# Side-chain replacements in an antibody Fv modelled against ThiS

The target is the thiamine biosynthesis protein ThiS from Actinomycetota: MIVVVNERRVEVEEQTTVAALLQSLGFPDRGIAVALDLAVLPRSDWATELSEGDRLEVVTAVQGG

The starting antibody Fv is: VH: EVQLVQSGAEVKKPGASVKVSCKASGYTFTSYHIHWVRQAPGQGLEWIGYISIRLDKTTYARKFQGRVTMTADTSTSTVYMELSSLRSEDTAVYYCARDLSKSYPALLYWGQGTLVTVSS VL: DVQVTQSPSSLSASVGDRVTITCRSSQSSGLNFLPMPPSWYLHKPGKAPQLLIYEGSNRLSGVPDRFSGSGSGTDFTLTISSLQPEDFATYYCQQLLFTIFTFGQGTKVEIK

The two are predicted to dock like this:
């Protein structure tokens, strides 16, 4: 299935989780903020499974405020 | 055929609440997002927020945080937007809109608009 | 949040003119990334807005090819190559930064 990560189309297998996708793309597991379907996804929810056409935004939290 | 059909015009007094409905048809309701956008007289378009029906999550513009609630009823394929503590500045046409796709969140399908008038 | 500024706020033009509208975003959110390339909408009084361009440059099916979008980074442009009578309307860009959508203030295109 196809998902979008930071404006790029990425092919993933069925039942791929957000956590698995982040790891496979080489994102760190700290110092980032993640939104799925335009909703902030806290780390405790990274086991969420992706679906066709999902939009994932990953950003670096580089400022303290 | 994708259609979004909104509830009728409302007249409210300051301090009241209004709840506008948006009934979706012609597509798989849980596969897309519904946004709400308004336009006050003489003003531009203003994004209010959206609901992810699949995730049951909402995101609101900062200006509306604390006054707006969006909900969905999957059994009737209907989204609701409730705006509380109404002021005269909330007089506007309110639109619901569906995204083009979850990958491209541009607003492709629009409801007919609901006029909400707030006057004393 | 992102501020989105359109230029000009209004313009007068004749049928056949080339019209260029710009959309510029700025941010002070503490996040280190660019907004998504904008969507462009046409809006006439009494009607719902109409999507023309998505993801900066992709023309929606059924939209005339006189409409085109271009740009990169924080600066984007909608161009109408030869203005037609039905094109007199207000145009909006809309950008997404992280989870927040923001419309530009609009550009009113009026007949000269």
């Amino acid at each position: 299935m196809i998902v979008v990560v930071n404006e790029r189309r990425v092919e993933v297998e069925e039942q791929t989780t957000v956590a698995a996708l982040l790891q496979s793309l080489g994102f760190p597991d700290r110092g980032i903020a993640v939104a799925l379907d335009l909703a902030v996804l806290p780390r405790s929810d990274w086991a969420t499974e992706l679906s066709e056409g999902d939009r994932l935004e990953v950003v670096t939290a580089v400022q303290g405020g | 055929e994708v259609q979004l059909v909104q509830s009728g015009a409302e007249v409210k007094k300051p301090g009241a609440s209004v709840k506008v409905s948006c009934k979706a048809s012609g597509y798989t309701f849980t596969s897309y997002h519904i946004h709400w956008v308004r336009q006050a007289p003489g003003q531009g378009l203003e994004w209010i927020g959206y609901i992810s029906i699949r995730l049951d999550k909402t995101t609101y513009a900062r200006k509306f945080q604390g006054r707006v609630t969006m909900t969905a009823d999957t059994s009737t394929s209907t989204v609701y937007m409730e705006l509380s503590s109404l002021r005269s500045e909330d007089t506007a046409v309110y639109y619901c809109a569906r995204d083009l796709s979850k990958s491209y969140p541009a607003l492709l399908y629009w409801g007919q608009g609901t006029l909400v008038t707030v006057s004393s | 949040d992102v501020q989105v500024t359109q230029s000009p706020s209004s313009l007068s033009a004749s049928v056949g003119d080339r019209v260029t509208i710009t959309c510029r975003s700025s941010q002070s959110s503490g996040l280190n990334f660019l907004p998504m390339p904008p969507s462009w909408y046409l809006h006439k009084p009494g009607k719902a807005p109409q999507l023309l361009i998505y993801e900066g440059s992709n023309r929606l099916s059924g939209v005339p090819d006189r409409f085109s979008g271009s740009g990169s980074g924080t600066d984007f442009t909608l161009t109408i190559s030869s203005l037609q009578p039905e094109d007199f309307a207000t145009y909006y860009c809309q950008q997404l930064l992280f989870t927040i959508f923001t419309f530009g203030q609009g550009t009113k295109v009026e007949i000269k």

The site combines a nonpolar surface, including target A33 to L36, L38 to V40 and V59, with charged residues such as target E7, D37, D54, R55 and E57. In the starting model, the heavy chain lies mainly against target L36 to A39 and G53 to R55, while the light chain covers target L38 and the strands around A35 and V59. Numbering is sequential along each chain.

All structures and binding outcomes are computational predictions, and none has been measured. Each mutant is made from, and compared with, the best design so far.

## 1. Heavy-chain L55F and light-chain F33R

Together, heavy-chain L55F and light-chain F33R are predicted to be favorable for binding. In CDR-H2, F55 keeps the leucine's contact with target L36 and also reaches A39. In CDR-L1, F33 rests against target V59; R33 preserves that contact, hydrogen-bonds to target N6 and forms salt bridges with E7 and E57.

Arginine plausibly suits this boundary between nonpolar and acidic surface, but neither replacement is tested alone, so the gain belongs to the pair. Both are carried forward.

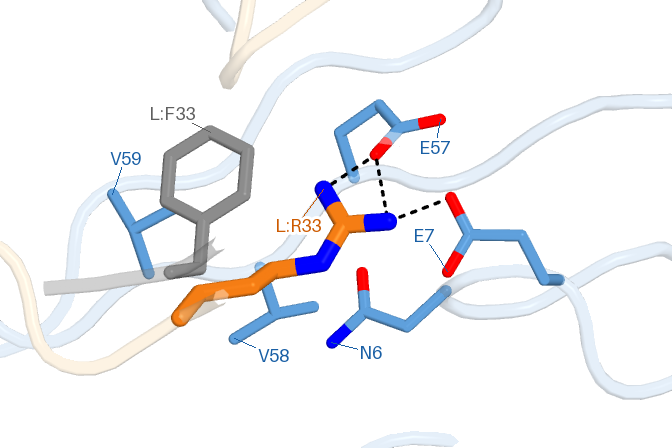
Light-chain F33R near target N6, E7, E57 and V59, with the old side chain in gray, the new one in orange and target residues in blue. Each close-up shows one of several predicted models, with close polar atoms joined by dashes; the description keeps to bonds found in a majority of the models.

## 2. Light-chain G30S

With light-chain G30S, predicted binding is essentially unaffected. G30 in CDR-L1 only grazes target T60, A61 and V62, whereas S30 makes a backbone-to-backbone hydrogen bond with V62. Such a bond needs no serine side chain, which may be why the replacement adds little. Glycine is retained.

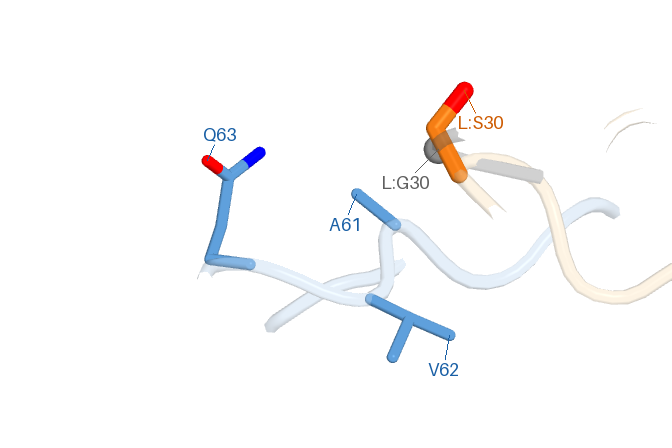
Light-chain G30S beside target A61, V62 and Q63.

## 3. Heavy-chain T59M

Judged against the best design so far, the heavy-chain T59M mutant has a modelled hold that is neither firmer nor looser. T59 in CDR-H2 brushes target L38, and M59 comes only marginally into contact with target V40. The position appears too peripheral for a longer nonpolar side chain to help, and threonine stays.

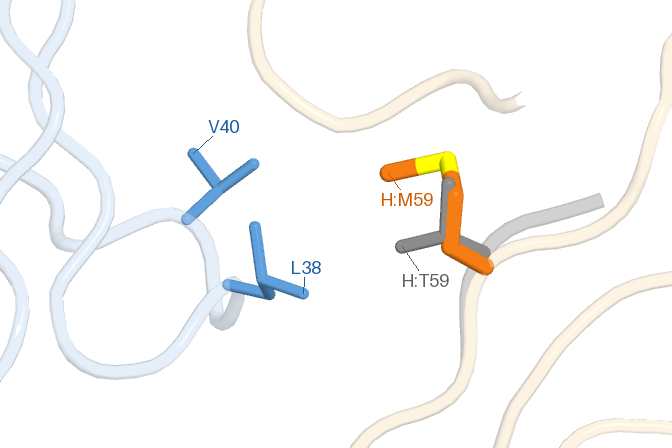
Heavy-chain T59M with target L38 and V40.

## 4. Light-chain M36S

Light-chain M36S makes the Fv far stickier toward the target in the prediction. M36 in CDR-L1 lies against target R55, while the much smaller serine gives up that contact and just skims target E7. Elsewhere, heavy-chain S103 gains a backbone-to-backbone hydrogen bond with target G53.

Since serine contributes little directly, a reasonable inference is that methionine crowds this charged region and that removing it lets CDR-H3 settle against the target. The replacement is carried forward.

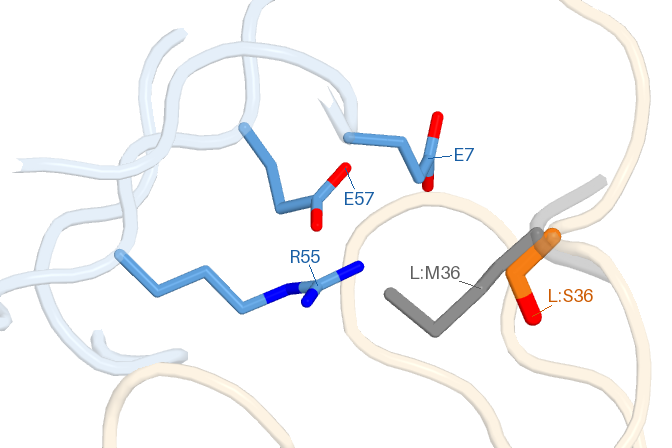
Light-chain M36S near target E7, R55 and E57.

## 5. Light-chain F101V

Light-chain F101V is computed to be strongly unfavorable for binding. The F101 ring in CDR-L3 rests on target L38, but valine makes no lasting contact with the target. Heavy-chain contacts also rearrange, with new salt bridges from K57 to target D45 and from K102 to target D37. These apparently cannot make up for poorer burial of target L38, and phenylalanine is kept.

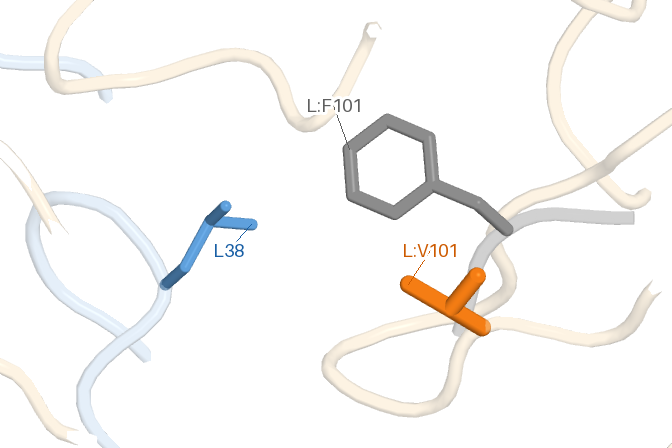
Light-chain F101V beside target L38.

## 6. Heavy-chain D99N

Under heavy-chain D99N, binding is expected to remain about the same. Neither aspartate nor asparagine at this CDR-H3 position consistently reaches the target, and the changes elsewhere are confined to contacts with target D37. Removing a negative charge might help near an acidic site, but this one seems too remote to matter. The replacement is not adopted.

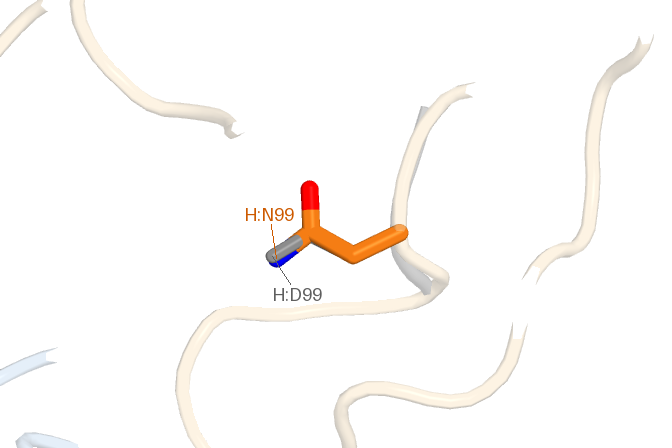
Heavy-chain D99N, with no target residue near enough to be drawn.

## 7. Heavy-chain K102T

The heavy-chain K102T mutant has a looser predicted hold than the best design so far. K102 in CDR-H3 lies along target D37, G53 and D54, forms a salt bridge with D54 and hydrogen-bonds to the backbone of E52. Threonine still meets target D37 and bonds to the backbone of G53, but the salt bridge is gone, as is the one between light-chain E55 and target R55. Lysine's length and charge probably fit this acidic loop better, and it is retained.

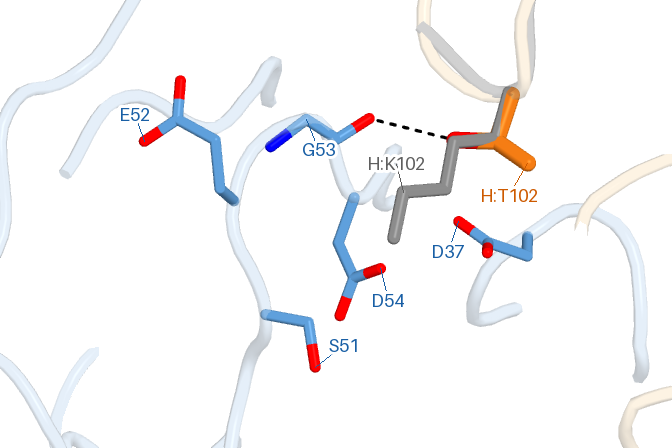
Heavy-chain K102T with target D37 and the loop from S51 to D54.

## 8. Light-chain L96W

Light-chain L96W lowers the modelled affinity for the target. L96 in CDR-L3 sits against target L38; tryptophan keeps this contact and extends to target R55 and E57. Meanwhile, heavy-chain K102 loses its contacts with target D37, E52 and G53. The bulky ring may gain its extra surface by disturbing the fit of CDR-H3, and leucine stays.

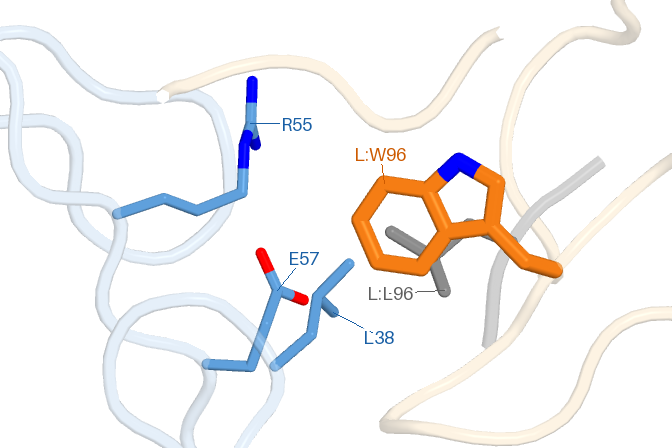
Light-chain L96W near target L38, R55 and E57.

## 9. Heavy-chain K102P

The predicted effect of heavy-chain K102P on binding is unfavorable. Proline makes only glancing contact with target D37, G53 and R55, giving up lysine's salt bridge to target D54 and hydrogen bond to E52. It may also constrain the loop, but the loss of a long, positive side chain is the simpler explanation, since it covers threonine too. Lysine remains in place.

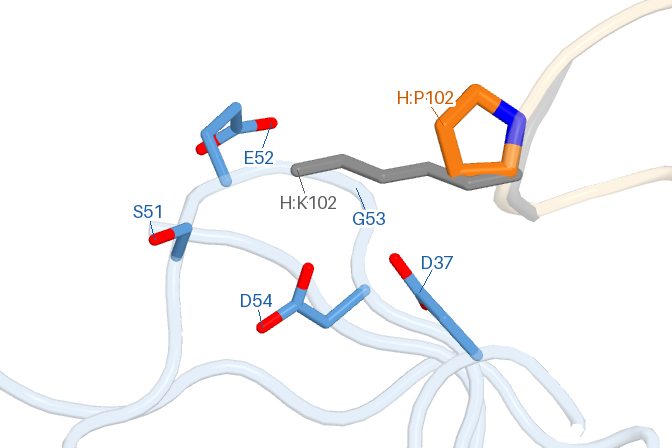
Heavy-chain K102P with target D37, E52, G53 and D54.

## 10. Light-chain L96H

With light-chain L96H, computed binding is far worse. Histidine has only faint contact with target L38, R55 and E57, in place of leucine's packing against L38. The backbone-to-backbone bond from heavy-chain S103 to target G53 is lost, along with the salt bridge from light-chain E55 to target R55. Taken with tryptophan, this suggests that the position needs both nonpolar character and moderate size. Leucine is kept.

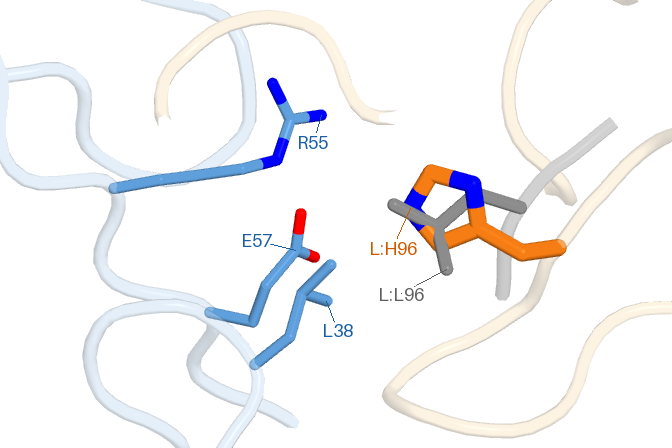
Light-chain L96H near target L38, R55 and E57.

## 11. Light-chain L31Y and F98E

Relative to the best design so far, the mutant bearing light-chain L31Y and F98E is predicted to hold the target far more loosely. L31 in CDR-L1 contacts target V59 and A61, whereas tyrosine finds no stable partner. F98 in CDR-L3 spreads across target A33, V34, A35, V40, E57 and V59, of which glutamate keeps only V59. CDR-L1 also loses backbone hydrogen bonds to target T60 and V62 and its salt bridge to E7.

A carboxylate on a mostly nonpolar patch next to target E57 is likely to be costly, although the effects of the two replacements cannot be separated. Neither is carried forward.

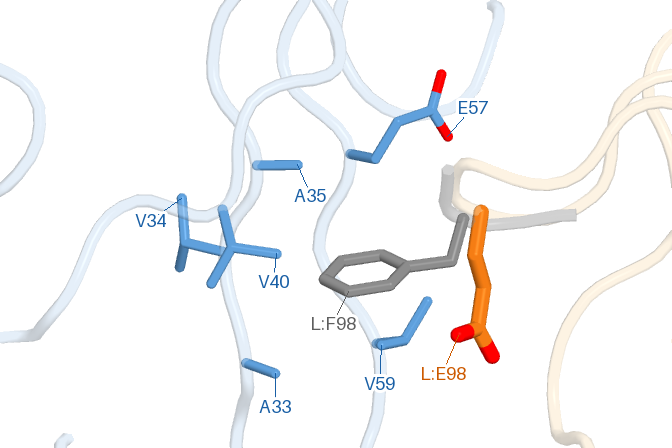
Light-chain F98E with target A33, V34, A35, V40, E57 and V59.

## 12. Light-chain S36H

Light-chain S36H leaves the Fv with a much weaker predicted grip on the target. Where serine scarcely meets target E7, histidine presses against target N6, E7 and E57 and hydrogen-bonds to E57. However, light-chain R33 and E55 lose their salt bridges to target E7 and R55, respectively, and heavy-chain S103 loses its backbone-to-backbone bond with target G53. As with methionine, bulk here seems to come at the expense of neighboring interactions. Serine stays.

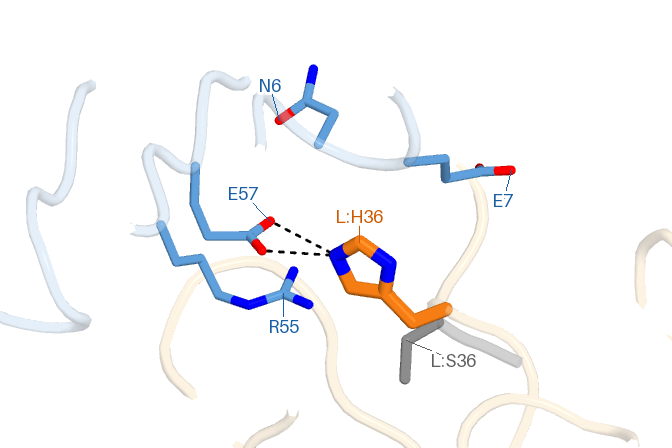
Light-chain S36H among target N6, E7, R55 and E57.

## 13. Light-chain T99Y

Light-chain T99Y is markedly unfavorable for modelled binding. T99 in CDR-L3 touches target L38, and tyrosine reaches both L38 and V40. At the same time, light-chain F98 loses target V40, light-chain P37 loses target E7, and the salt bridge from light-chain E55 to target R55 disappears. The new ring may compete with its aromatic neighbor and shift the light chain. Threonine is retained.

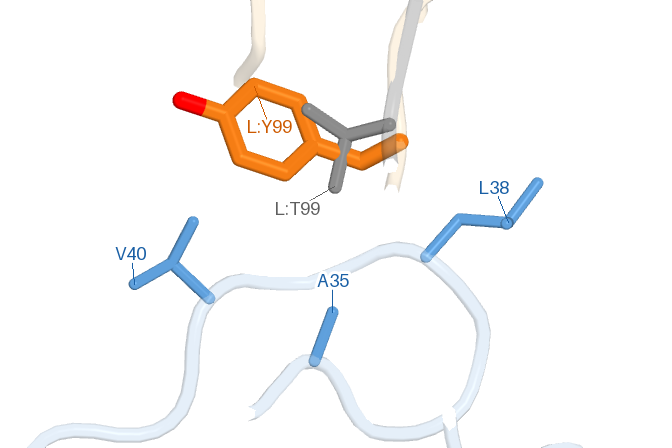
Light-chain T99Y beside target A35, L38 and V40.

## 14. Heavy-chain P105K

Under heavy-chain P105K, binding is predicted to be worse. P105 in CDR-H3 nestles against target L38 and R55. Lysine trades this packing for a salt bridge to target E7, and heavy-chain K102 no longer rests on target D37 and G53. Proline's compact fit, and perhaps its rigidity, appear to be worth more than the added charge pair, so it is kept.

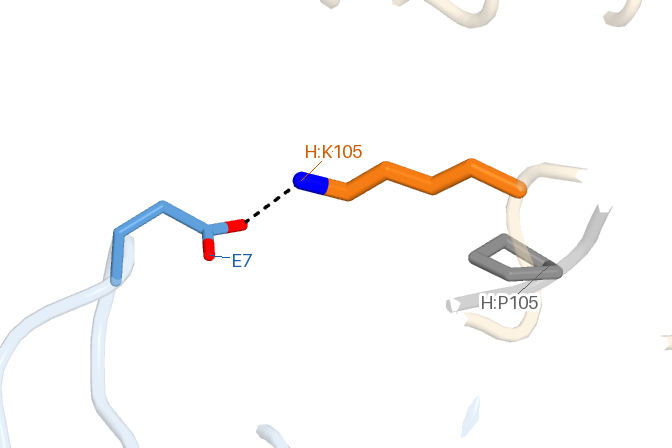
Heavy-chain P105K near target E7, with the old binder superimposed on the new pose.

## 15. Heavy-chain H33G

Compared with the best design so far, the heavy-chain H33G mutant has a firmer computed hold. H33 in CDR-H1 contacts target D37 and L38 and hydrogen-bonds to the backbone of D37, which glycine hardly reaches. Heavy-chain Y50 now lies against target D37 and bonds to both its backbone and its side chain, giving up a bond to the backbone of target L38.

Heavy-chain R54 loses its salt bridge to target D37, and heavy-chain F55 its contact with target A39. Even so, removing the imidazole seems to allow a better overall fit between target D37 and CDR-H2. The replacement is carried forward.

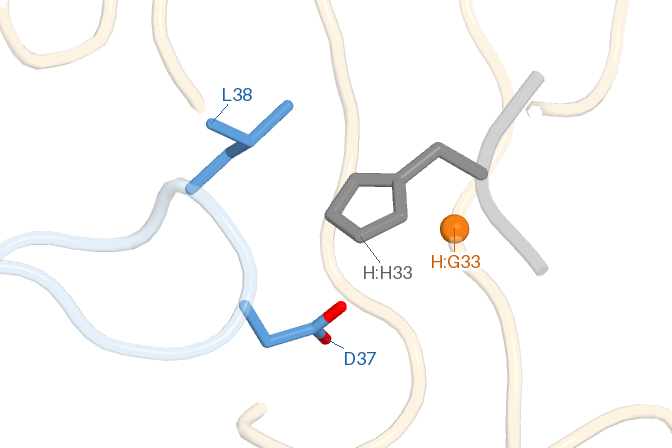
Heavy-chain H33G beside target D37 and L38.

## 16. Light-chain S36R

Light-chain S36R is expected to make the Fv less sticky toward the target. In place of serine's slight contact with target E7, arginine lies against E7, bonds to the backbone of target N6 and forms a salt bridge with E57. It also brings its positive charge close to target R55, and light-chain N32 loses contacts with target V59 and T60. Repulsion may contribute, but crowding would account for methionine, histidine and arginine alike. Serine is retained.

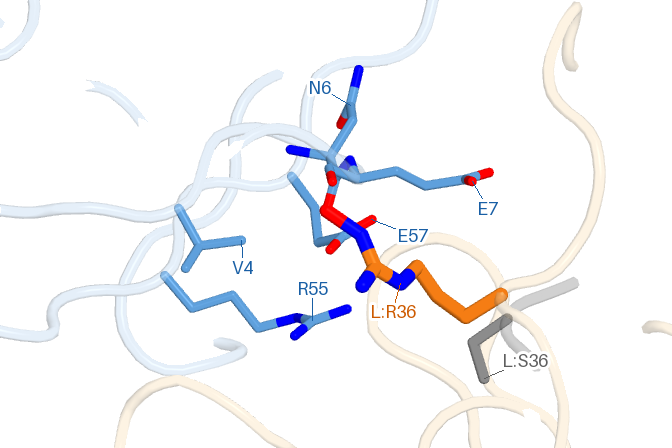
Light-chain S36R among target V4, N6, E7, R55 and E57.

## The best design and what the target favors

The best design overall is mutant 15, which combines heavy-chain H33G and L55F with light-chain F33R and M36S. It is predicted to bind far better than the starting Fv, and its interface is modelled with confidence.

Its sequence is: VH: EVQLVQSGAEVKKPGASVKVSCKASGYTFTSYGIHWVRQAPGQGLEWIGYISIRFDKTTYARKFQGRVTMTADTSTSTVYMELSSLRSEDTAVYYCARDLSKSYPALLYWGQGTLVTVSS VL: DVQVTQSPSSLSASVGDRVTITCRSSQSSGLNRLPSPPSWYLHKPGKAPQLLIYEGSNRLSGVPDRFSGSGSGTDFTLTISSLQPEDFATYYCQQLLFTIFTFGQGTKVEIK

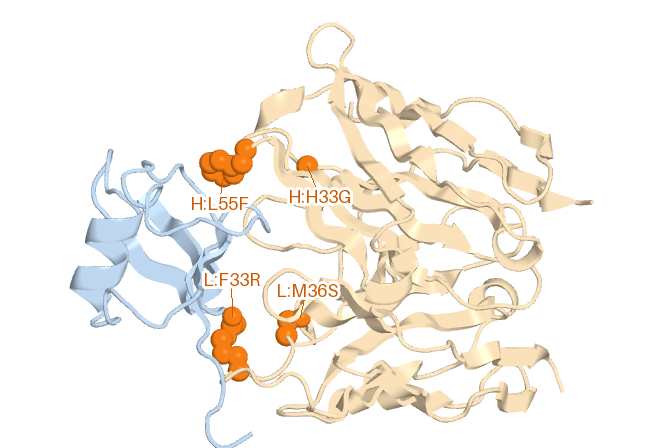
The final complex, with the target in pale blue, the Fv in pale orange and the side chains that differ from the start as orange spheres.

The predictions favor a closely fitted, largely nonpolar CDR-L3. Light-chain F98 supplies an aromatic ring for the strands around target A35 and V59, though it is replaced only as part of a pair. Target L38 is best covered by a medium aliphatic residue at light-chain 96, a compact one at 99 and an aromatic one at 101.

Around this core, the models favor long, positive side chains facing acidic residues. Light-chain R33, adopted together with heavy-chain F55, pairs with target E7 and E57, while heavy-chain R54 and K57 pair with target D54 and D45. Lysine is preferred to threonine or proline at heavy-chain 102, although it is not among the final model's main contacts. Heavy-chain P105 adds compact packing against target R55. Hydrogen bonds tie heavy-chain Y50 and S52 to target D37, heavy-chain S103 to target G53 and R55, and light-chain G30 and N32 to target V62 and T60.

Small residues are favored at light-chain 36 and heavy-chain 33, apparently because they leave room for neighboring loops. The predictions argue against loosening the packing on target L38, and against adding bulk at light-chain 36, 96 or 99, where larger side chains gain contacts of their own while others are lost.